A binder at this site on a bacterial cupin type-2 domain-containing protein faced a mixed chemical problem. The target's strands presented backbone groups that needed hydrogen-bond partners, beside aromatic rings that needed shelter from water, so one surface had to serve both.

Target sequence: MDYSTVKNDWQNRGFSCGIWTDSPGQVWADYVHDTDELIILLEGDIELSFQGKTFRPQVGEEVLIPAKESHTVRNVGNTTSRWYYGYKRG

Starting nanobody (VHH): QVQLVESGGGMVQPGGSLRLSCAASGFTSSIIGMSWVRRAPGKGPEWVSTIQIKTGTTSYADSVKGRFTISRDNAKNTLYLQMNSLKPEDTALYYCTAQVHYYDGGDLIIRPYWGQGTQVTVSS

This is the structural model for those sequences.
């Protein structure tokens, strides 16, 4: 999935676009953002939890984490995980 | 550039304690979170604990809750792991990691940096 294509799409929808990389075993628990967040998994295997639900997104699958939702991201694979992430702008 | 140097590992008997340190240097203001990750012999990496820099929020793997405490001295840019009630299963090479944000060609990137690791051996 091409970065410039996703960045343009998200910008047209009012979102920023950055790249997040985690090593195997990394967990980010109970994160909260004031704005909506979009995530697209690029490589690796992650587990994403919020609203009492757990997701294993496919590569290329877009997921929306609503504003102010506490969420947890786990690298559950044996390799680096990478995803695009974006926050809704004002 | 962020550099991480761990210390404080060693041999200890079951039930004993150790305190690991991780000195961070370089562009430390760009660190958004720090973690301890361990590798036991013949095993893949296992996350131990994380501290989020902005909020101070800490989290722990179930296997270490109640026994290990992560903390950070902001003035010294040093991460700590206080390990109590150590078990033979805690034997591993312990790594300090930091997630660092930076801009590359206008793109915001967040990626990990790793230290060299410090060995903890709990003899049975």
């Amino acid at each position: 999935m091409d970065y410039s294509t996703v960045k343009n799409d998200w910008q047209n929808r009012g979102f920023s676009c950055g790249i997040w990389t985690d090593s195997p075993g990394q967990v980010w628990a109970d994160y909260v953002h004031d704005t909506d967040e979009l995530i697209i998994l690029l490589e690796g295997d992650i587990e994403l939890s919020f609203q009492g639900k757990t997701f294993r997104p496919q590569v290329g699958e877009e997921v929306l984490i609503p504003a102010k939702e506490s969420h947890t991201v786990r690298n559950v694979g044996n390799t680096t995980s990478r995803w695009y992430y974006g926050y809704k702008r004002g | 550039q962020v550099q991480l140097v761990e210390s404080g590992g060693g041999m200890v008997q079951p039930g004993g304690s150790l305190r690991l340190s991780c000195a961070a240097s370089g562009f430390t203001s760009s660190i958004i979170g720090m973690s301890w990750v361990r590798r036991a012999p013949g095993k893949g990496p296992e996350w131990v604990s994380t501290i989020q820099i902005k909020t101070g929020t800490t989290s722990y793997a179930d296997s270490v809750k109640g026994r290990f405490t992560i903390s950070r001295d902001n003035a010294k840019n040093t991460l700590y792991l206080q390990m109590n009630s150590l078990k033979p299963e805690d034997t591993a090479l312990y790594y300090c990691t930091a997630q660092v944000h930076y801009y590359d060609g206008g793109d915001l990137i967040i990626r990990p940096y790793w230290g060299q690791g410090t060995q903890v051996t709990v003899s049975s």

All structures were computed, and each verdict on binding was a prediction from the modelled interface, not a measurement. Residues were numbered sequentially along each chain, without an antibody numbering scheme.

In the starting model, binder Leu108 and Ile110 in CDR3 paired their backbone with that of target Ile19 and Thr21. CDR1, CDR2 and the framework covered the stretch from target Trp20 to Tyr31. Each design was built on the running best, initially this nanobody, and compared with it.

## Design 1: S35G

S35G in CDR1 was predicted to be damaging. Binder Ser35 had hydrogen-bonded to target Gln26, and the glycine variant could not be placed reliably. Losing the hydroxyl, or loosening the backbone, may have been responsible.

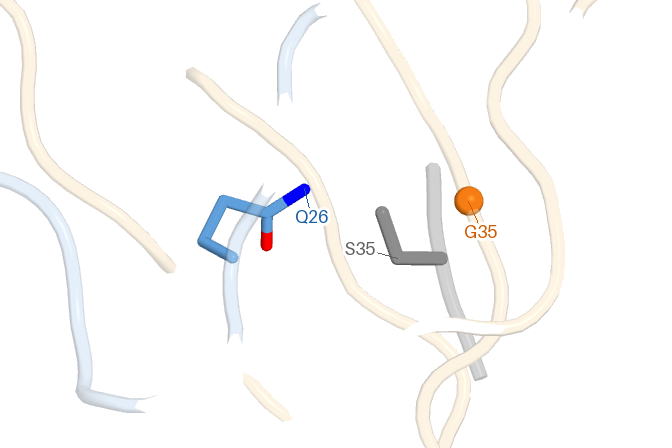
S35G is shown beside target Gln26, with the old side chain gray, the new one orange and the target's residues blue. Throughout, dashed lines are the polar contacts of just the one model drawn; the text goes by what most predictions agree on, which may be fewer bonds.

## Design 2: I32F, S59R and P112A

Together, I32F, S59R and P112A were predicted to be severely damaging. Binder Ile32 (CDR1) had rested against target Trp20, Ser59 (CDR2) had grazed target Ala29, and Pro112 (CDR3) had covered target Thr21. No dependable complex emerged, and the blame could not be assigned to one replacement.

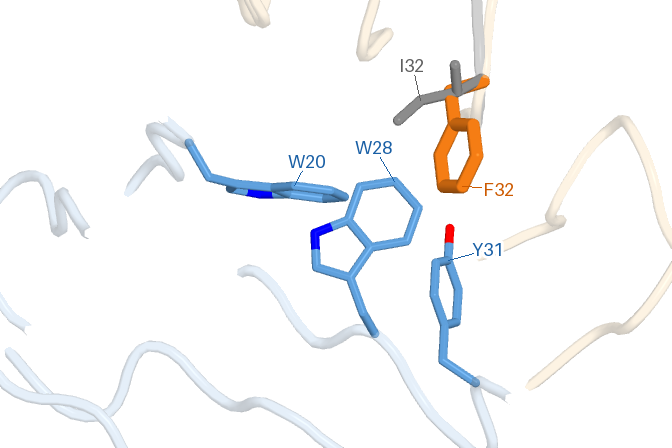
I32F is overlaid on the earlier pose near target Trp20, Trp28 and Tyr31.

## Design 3: T50K

The prediction for T50K in CDR2 was also severely damaging. Binder Thr50 had hydrogen-bonded to target Gln26 and the Val27 backbone while touching target Trp28. The variant found no convincing orientation, plausibly because a long, charged lysine could not fit that snug spot.

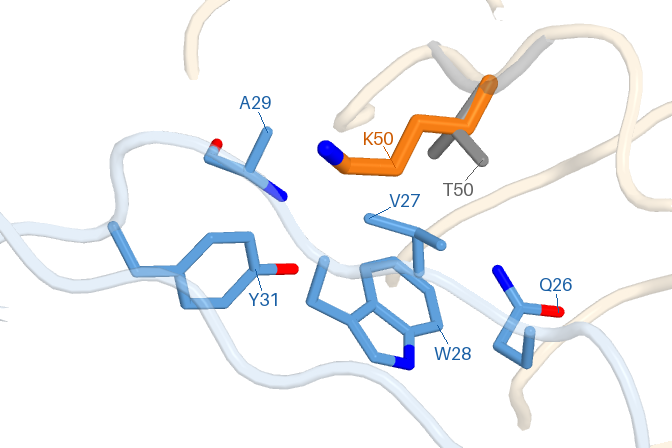
T50K is overlaid on the earlier pose near target Gln26, Val27 and Trp28.

## Design 4: P112L

P112L was predicted to be highly damaging, leaving the binding mode uncertain. Binder Pro112 had lain against target Thr21, and its compact ring may also have held CDR3 in shape for backbone pairing.

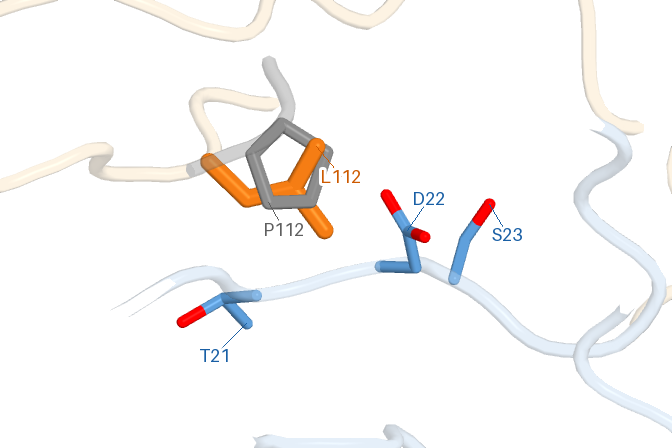
P112L appears with target Thr21, Asp22 and Ser23.

## Design 5: G33V

In CDR1, G33V was predicted to be strongly damaging. Binder Gly33 had only brushed target Trp28. The variant gave no trustworthy structure, but there may have been no room for a branched side chain.

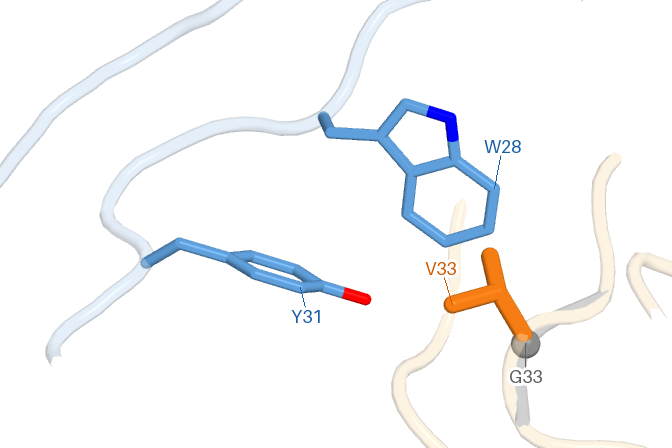
G33V is overlaid on the earlier pose beside target Trp28 and Tyr31.

## Design 6: T97S

T97S, at the base of CDR3, was predicted to be tolerated, with no clear change, and was not kept. Binder Thr97 had skimmed target Gln26, whereas serine made no consistent contact.

The nanobody shifted, losing hydrogen bonds from its Ser35 to target Gln26 and its Thr50 to the target Val27 backbone, plus its Pro45 contact with target Pro24. In apparent compensation, binder Trp47 hydrogen-bonded to target Gln26, binder Gln99 met target Trp20, and binder Asp107 formed a salt bridge with target Arg89.

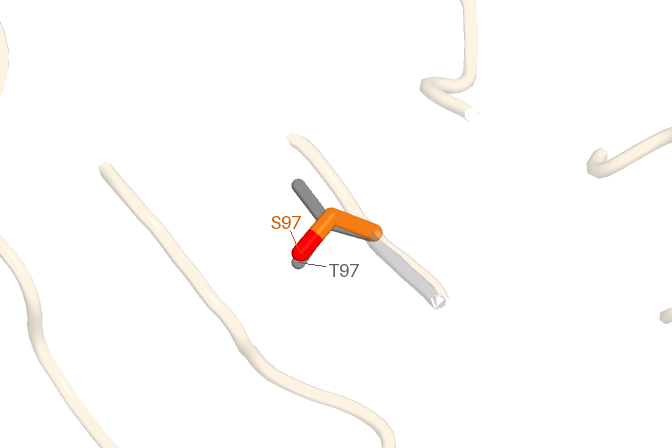
T97S is shown with the old binder laid onto the new pose and no target residue near enough to draw.

## Design 7: G33Y

G33Y was predicted to be severely damaging. Glycine's light contact with target Trp28 gave way to an unresolved binding mode. Since valine had fared similarly, binder position 33 probably needed glycine's small size or backbone freedom.

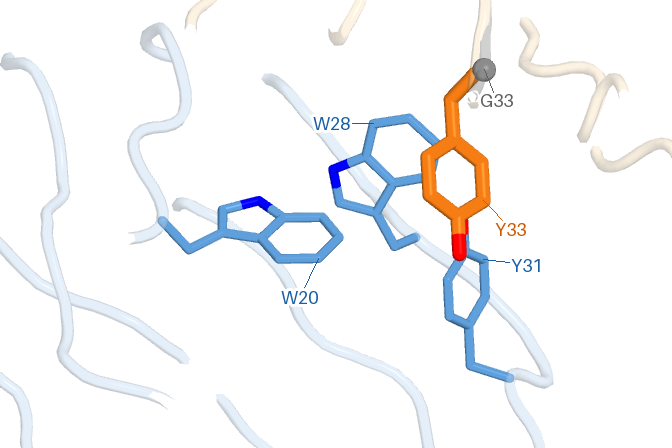
G33Y is overlaid on the earlier pose among target Trp20, Trp28 and Tyr31.

## Design 8: Q99D

The CDR3 replacement Q99D was predicted to be highly damaging. Binder Gln99 had hydrogen-bonded to the target's Thr21 backbone and Asp22 while leaning on its Trp28. No reliable complex formed with aspartate, which is shorter and might have repelled target Asp22.

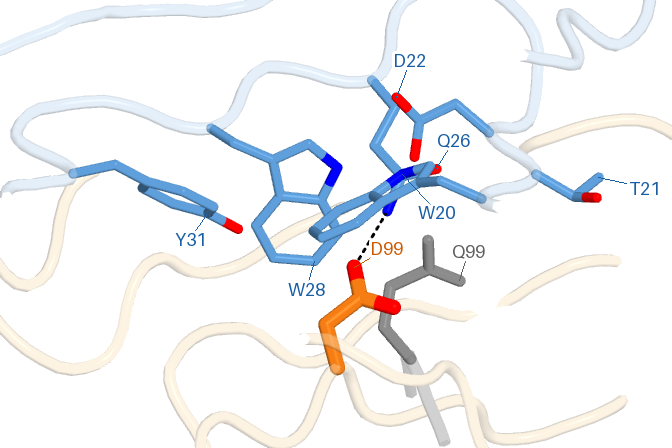
Q99D appears with target Trp20, Thr21, Asp22 and Trp28.

## Design 9: T97I

T97I was predicted to be advantageous and became the running best. Binder Ile97 kept threonine's faint contact with target Gln26 and also brushed target Ser23. Better nonpolar filling was possible, but such marginal contacts did not explain the gain.

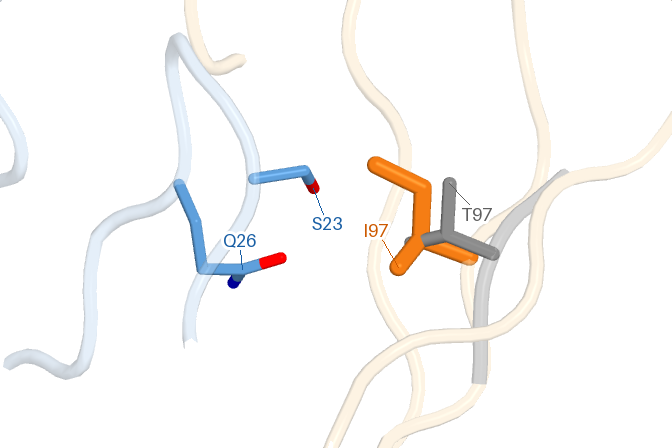
T97I appears with target Ser23 and Gln26.

## Design 10: S35R

Made on the Ile97 background, S35R was predicted to be strongly damaging. Binder Ser35 had hydrogen-bonded to target Gln26, while the arginine variant lacked a credible placement. With glycine also unfavorable, the position seemed to suit a small polar side chain.

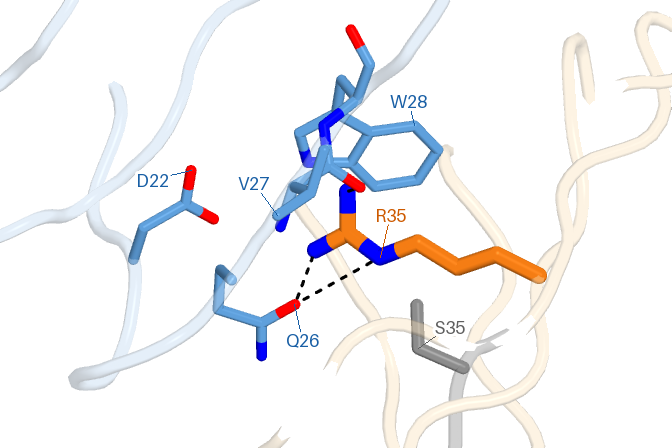
S35R appears with target Asp22, Gln26, Val27 and Trp28.

## Design 11: I110A

I110A in CDR3 was predicted to be advantageous and was carried forward. Like isoleucine, binder Ala110 paired with the backbone of target Ile19 and Thr21 and touched target Trp20 and Tyr85.

Nearby, binder Leu108 gained contact with target Gly18, and binder Gln99 reached target Trp20 but lost its hydrogen bond to target Asp22. The smaller side chain may have let the loop settle closer without disturbing the pairing.

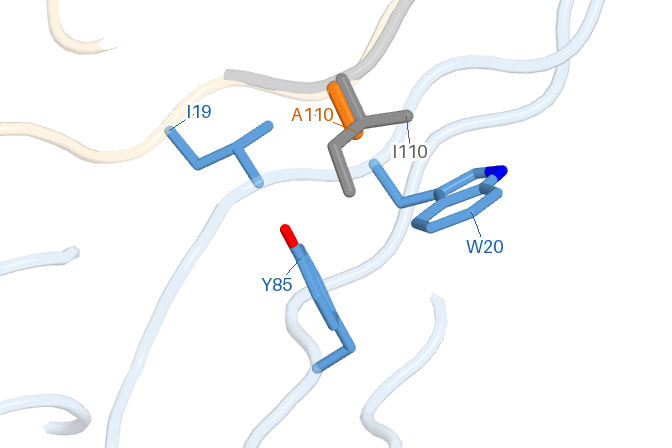
I110A appears with target Ile19, Trp20 and Tyr85.

## Design 12: I32L, D107I and R111Y

The combination of I32L, D107I and R111Y was predicted to be advantageous, and all three entered the running best. Binder Leu32 retained the contact with target Trp20. In CDR3, Asp107 had by then simply rested on target Tyr3, and isoleucine reached target Ile19 as well. Binder Tyr111 lay against target Thr21, which arginine had scarcely met. Broader nonpolar contact was a plausible reason, though no single replacement could take the credit.

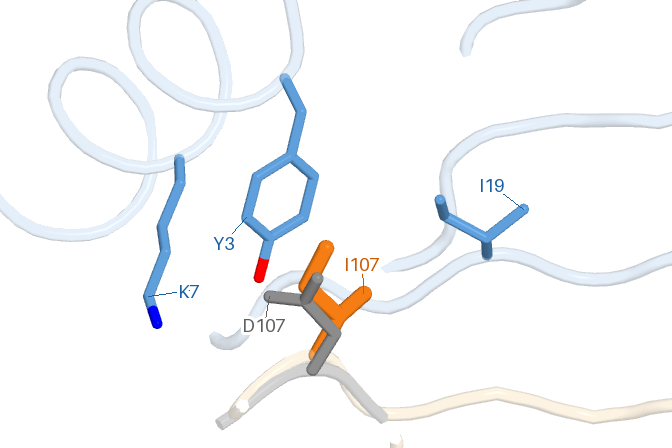
D107I appears with target Tyr3, Lys7 and Ile19.

## Design 13: G33V, Q52N and A110R

As a group, G33V, Q52N and A110R were predicted to be severely damaging, with no well-defined complex. Binder Gly33 had bordered target Trp28, Gln52 (CDR2) had contacted target Tyr31, and Ala110 had supplied backbone pairing. G33V had been damaging alone and might have sufficed here, so the other replacements could not be judged.

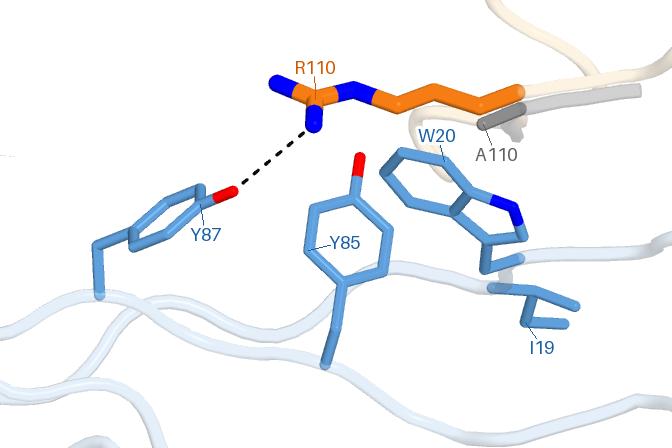
A110R appears with target Ile19, Trp20, Tyr85 and Tyr87.

## Design 14: L32Y

L32Y was predicted to be tolerated, leaving the running best unchanged. Binder Tyr32 extended leucine's contact with target Trp20 to target Trp28 and Tyr31. The wider reach brought no clear benefit, perhaps because partly burying a hydroxyl carried a cost.

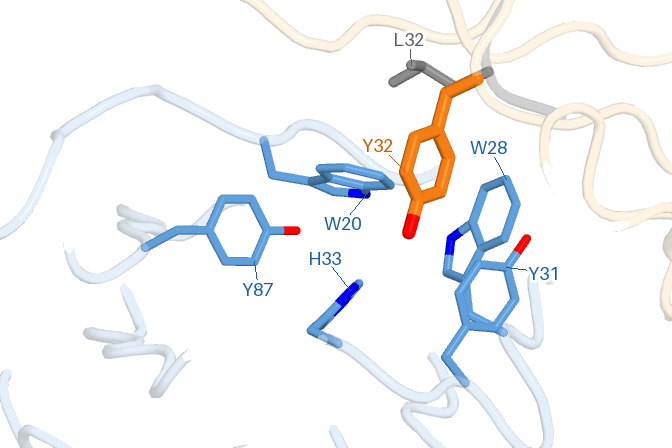
L32Y appears with target Trp20, Trp28 and Tyr31.

## Design 15: L32W

At the same position, L32W was predicted to be advantageous and was kept. Binder Trp32 likewise reached beyond target Trp20 to target Trp28 and Tyr31, and binder Leu108 regained contact with target Tyr85. Since tyrosine had touched the same rings, the larger indole probably fitted this aromatic cluster more fully.

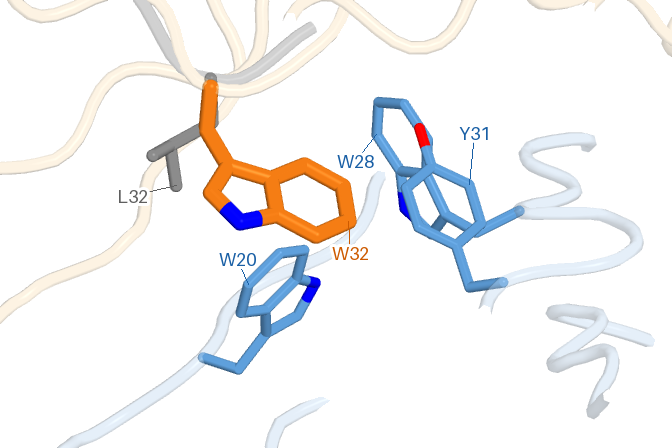
L32W appears with target Trp20, Trp28 and Tyr31.

## Design 16: Y111K

The prediction for Y111K was that it would be tolerated, with little difference, and tyrosine stayed. Binder Lys111 only skimmed target Thr21, suggesting that tyrosine's closer contact there contributed little.

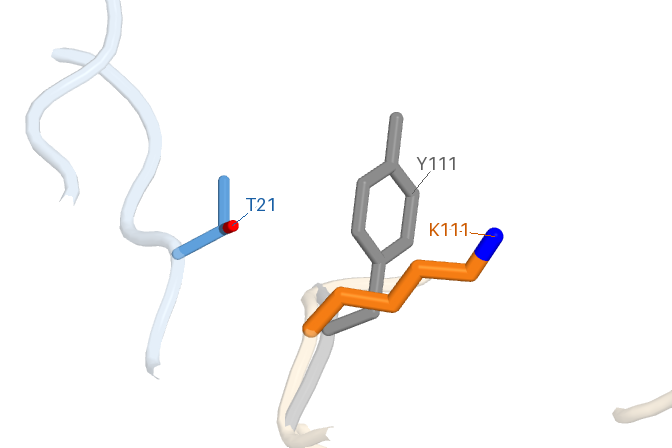
Y111K appears with target Thr21.

## Design 17: Q52R

Q52R was predicted to be damaging and was dropped. Binder Gln52 had hydrogen-bonded to the backbone of target Ala29 and Asp30. Arginine kept the contact with target Tyr31 but lost those bonds, and binder Leu108 parted from target Tyr85. Glutamine's amide, which both donates and accepts hydrogen bonds, likely matched that backbone better.

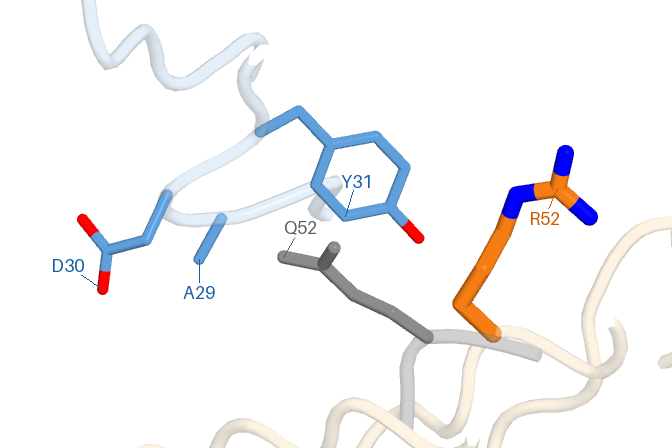
Q52R appears with target Ala29, Asp30 and Tyr31.

## The resulting nanobody

Design 15 was the overall best, carrying I32W, T97I, D107I, I110A and R111Y relative to the start. Its predicted binding was far better, and its interface was modelled with confidence.

Final sequence: QVQLVESGGGMVQPGGSLRLSCAASGFTSSIWGMSWVRRAPGKGPEWVSTIQIKTGTTSYADSVKGRFTISRDNAKNTLYLQMNSLKPEDTALYYCIAQVHYYDGGILIAYPYWGQGTQVTVSS

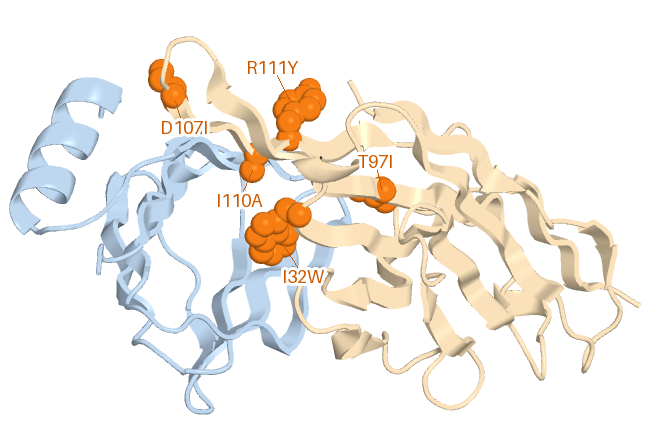
The whole final complex is shown with the target pale blue, the binder pale orange and the side chains that differ from the start as orange spheres.

## What this target wanted

The predictions favored a CDR3 that paired its backbone with target Ile19 and Thr21 through binder positions 108 and 110, with a small alanine at 110. They also favored tryptophan at binder position 32, against target Trp20, Trp28 and Tyr31, and isoleucine at binder position 97. Binder Ile107 and Tyr111 were supported only as part of a group, and lysine served about as well at 111.

Around these, the predictions favored keeping the binder's neutral polar residues: small Ser35 and Thr50 near target Gln26 and Val27, and the amides of binder Gln52 and Gln99 against the target backbone. Framework Pro45, Trp47 and Trp114 covered the target from Ser23 to Val27 but were never varied. The binder changes to avoid, by these predictions, were charged replacements at 35, 50, 52 or 99, glycine at 35, bulk at Gly33, and loss of Pro112.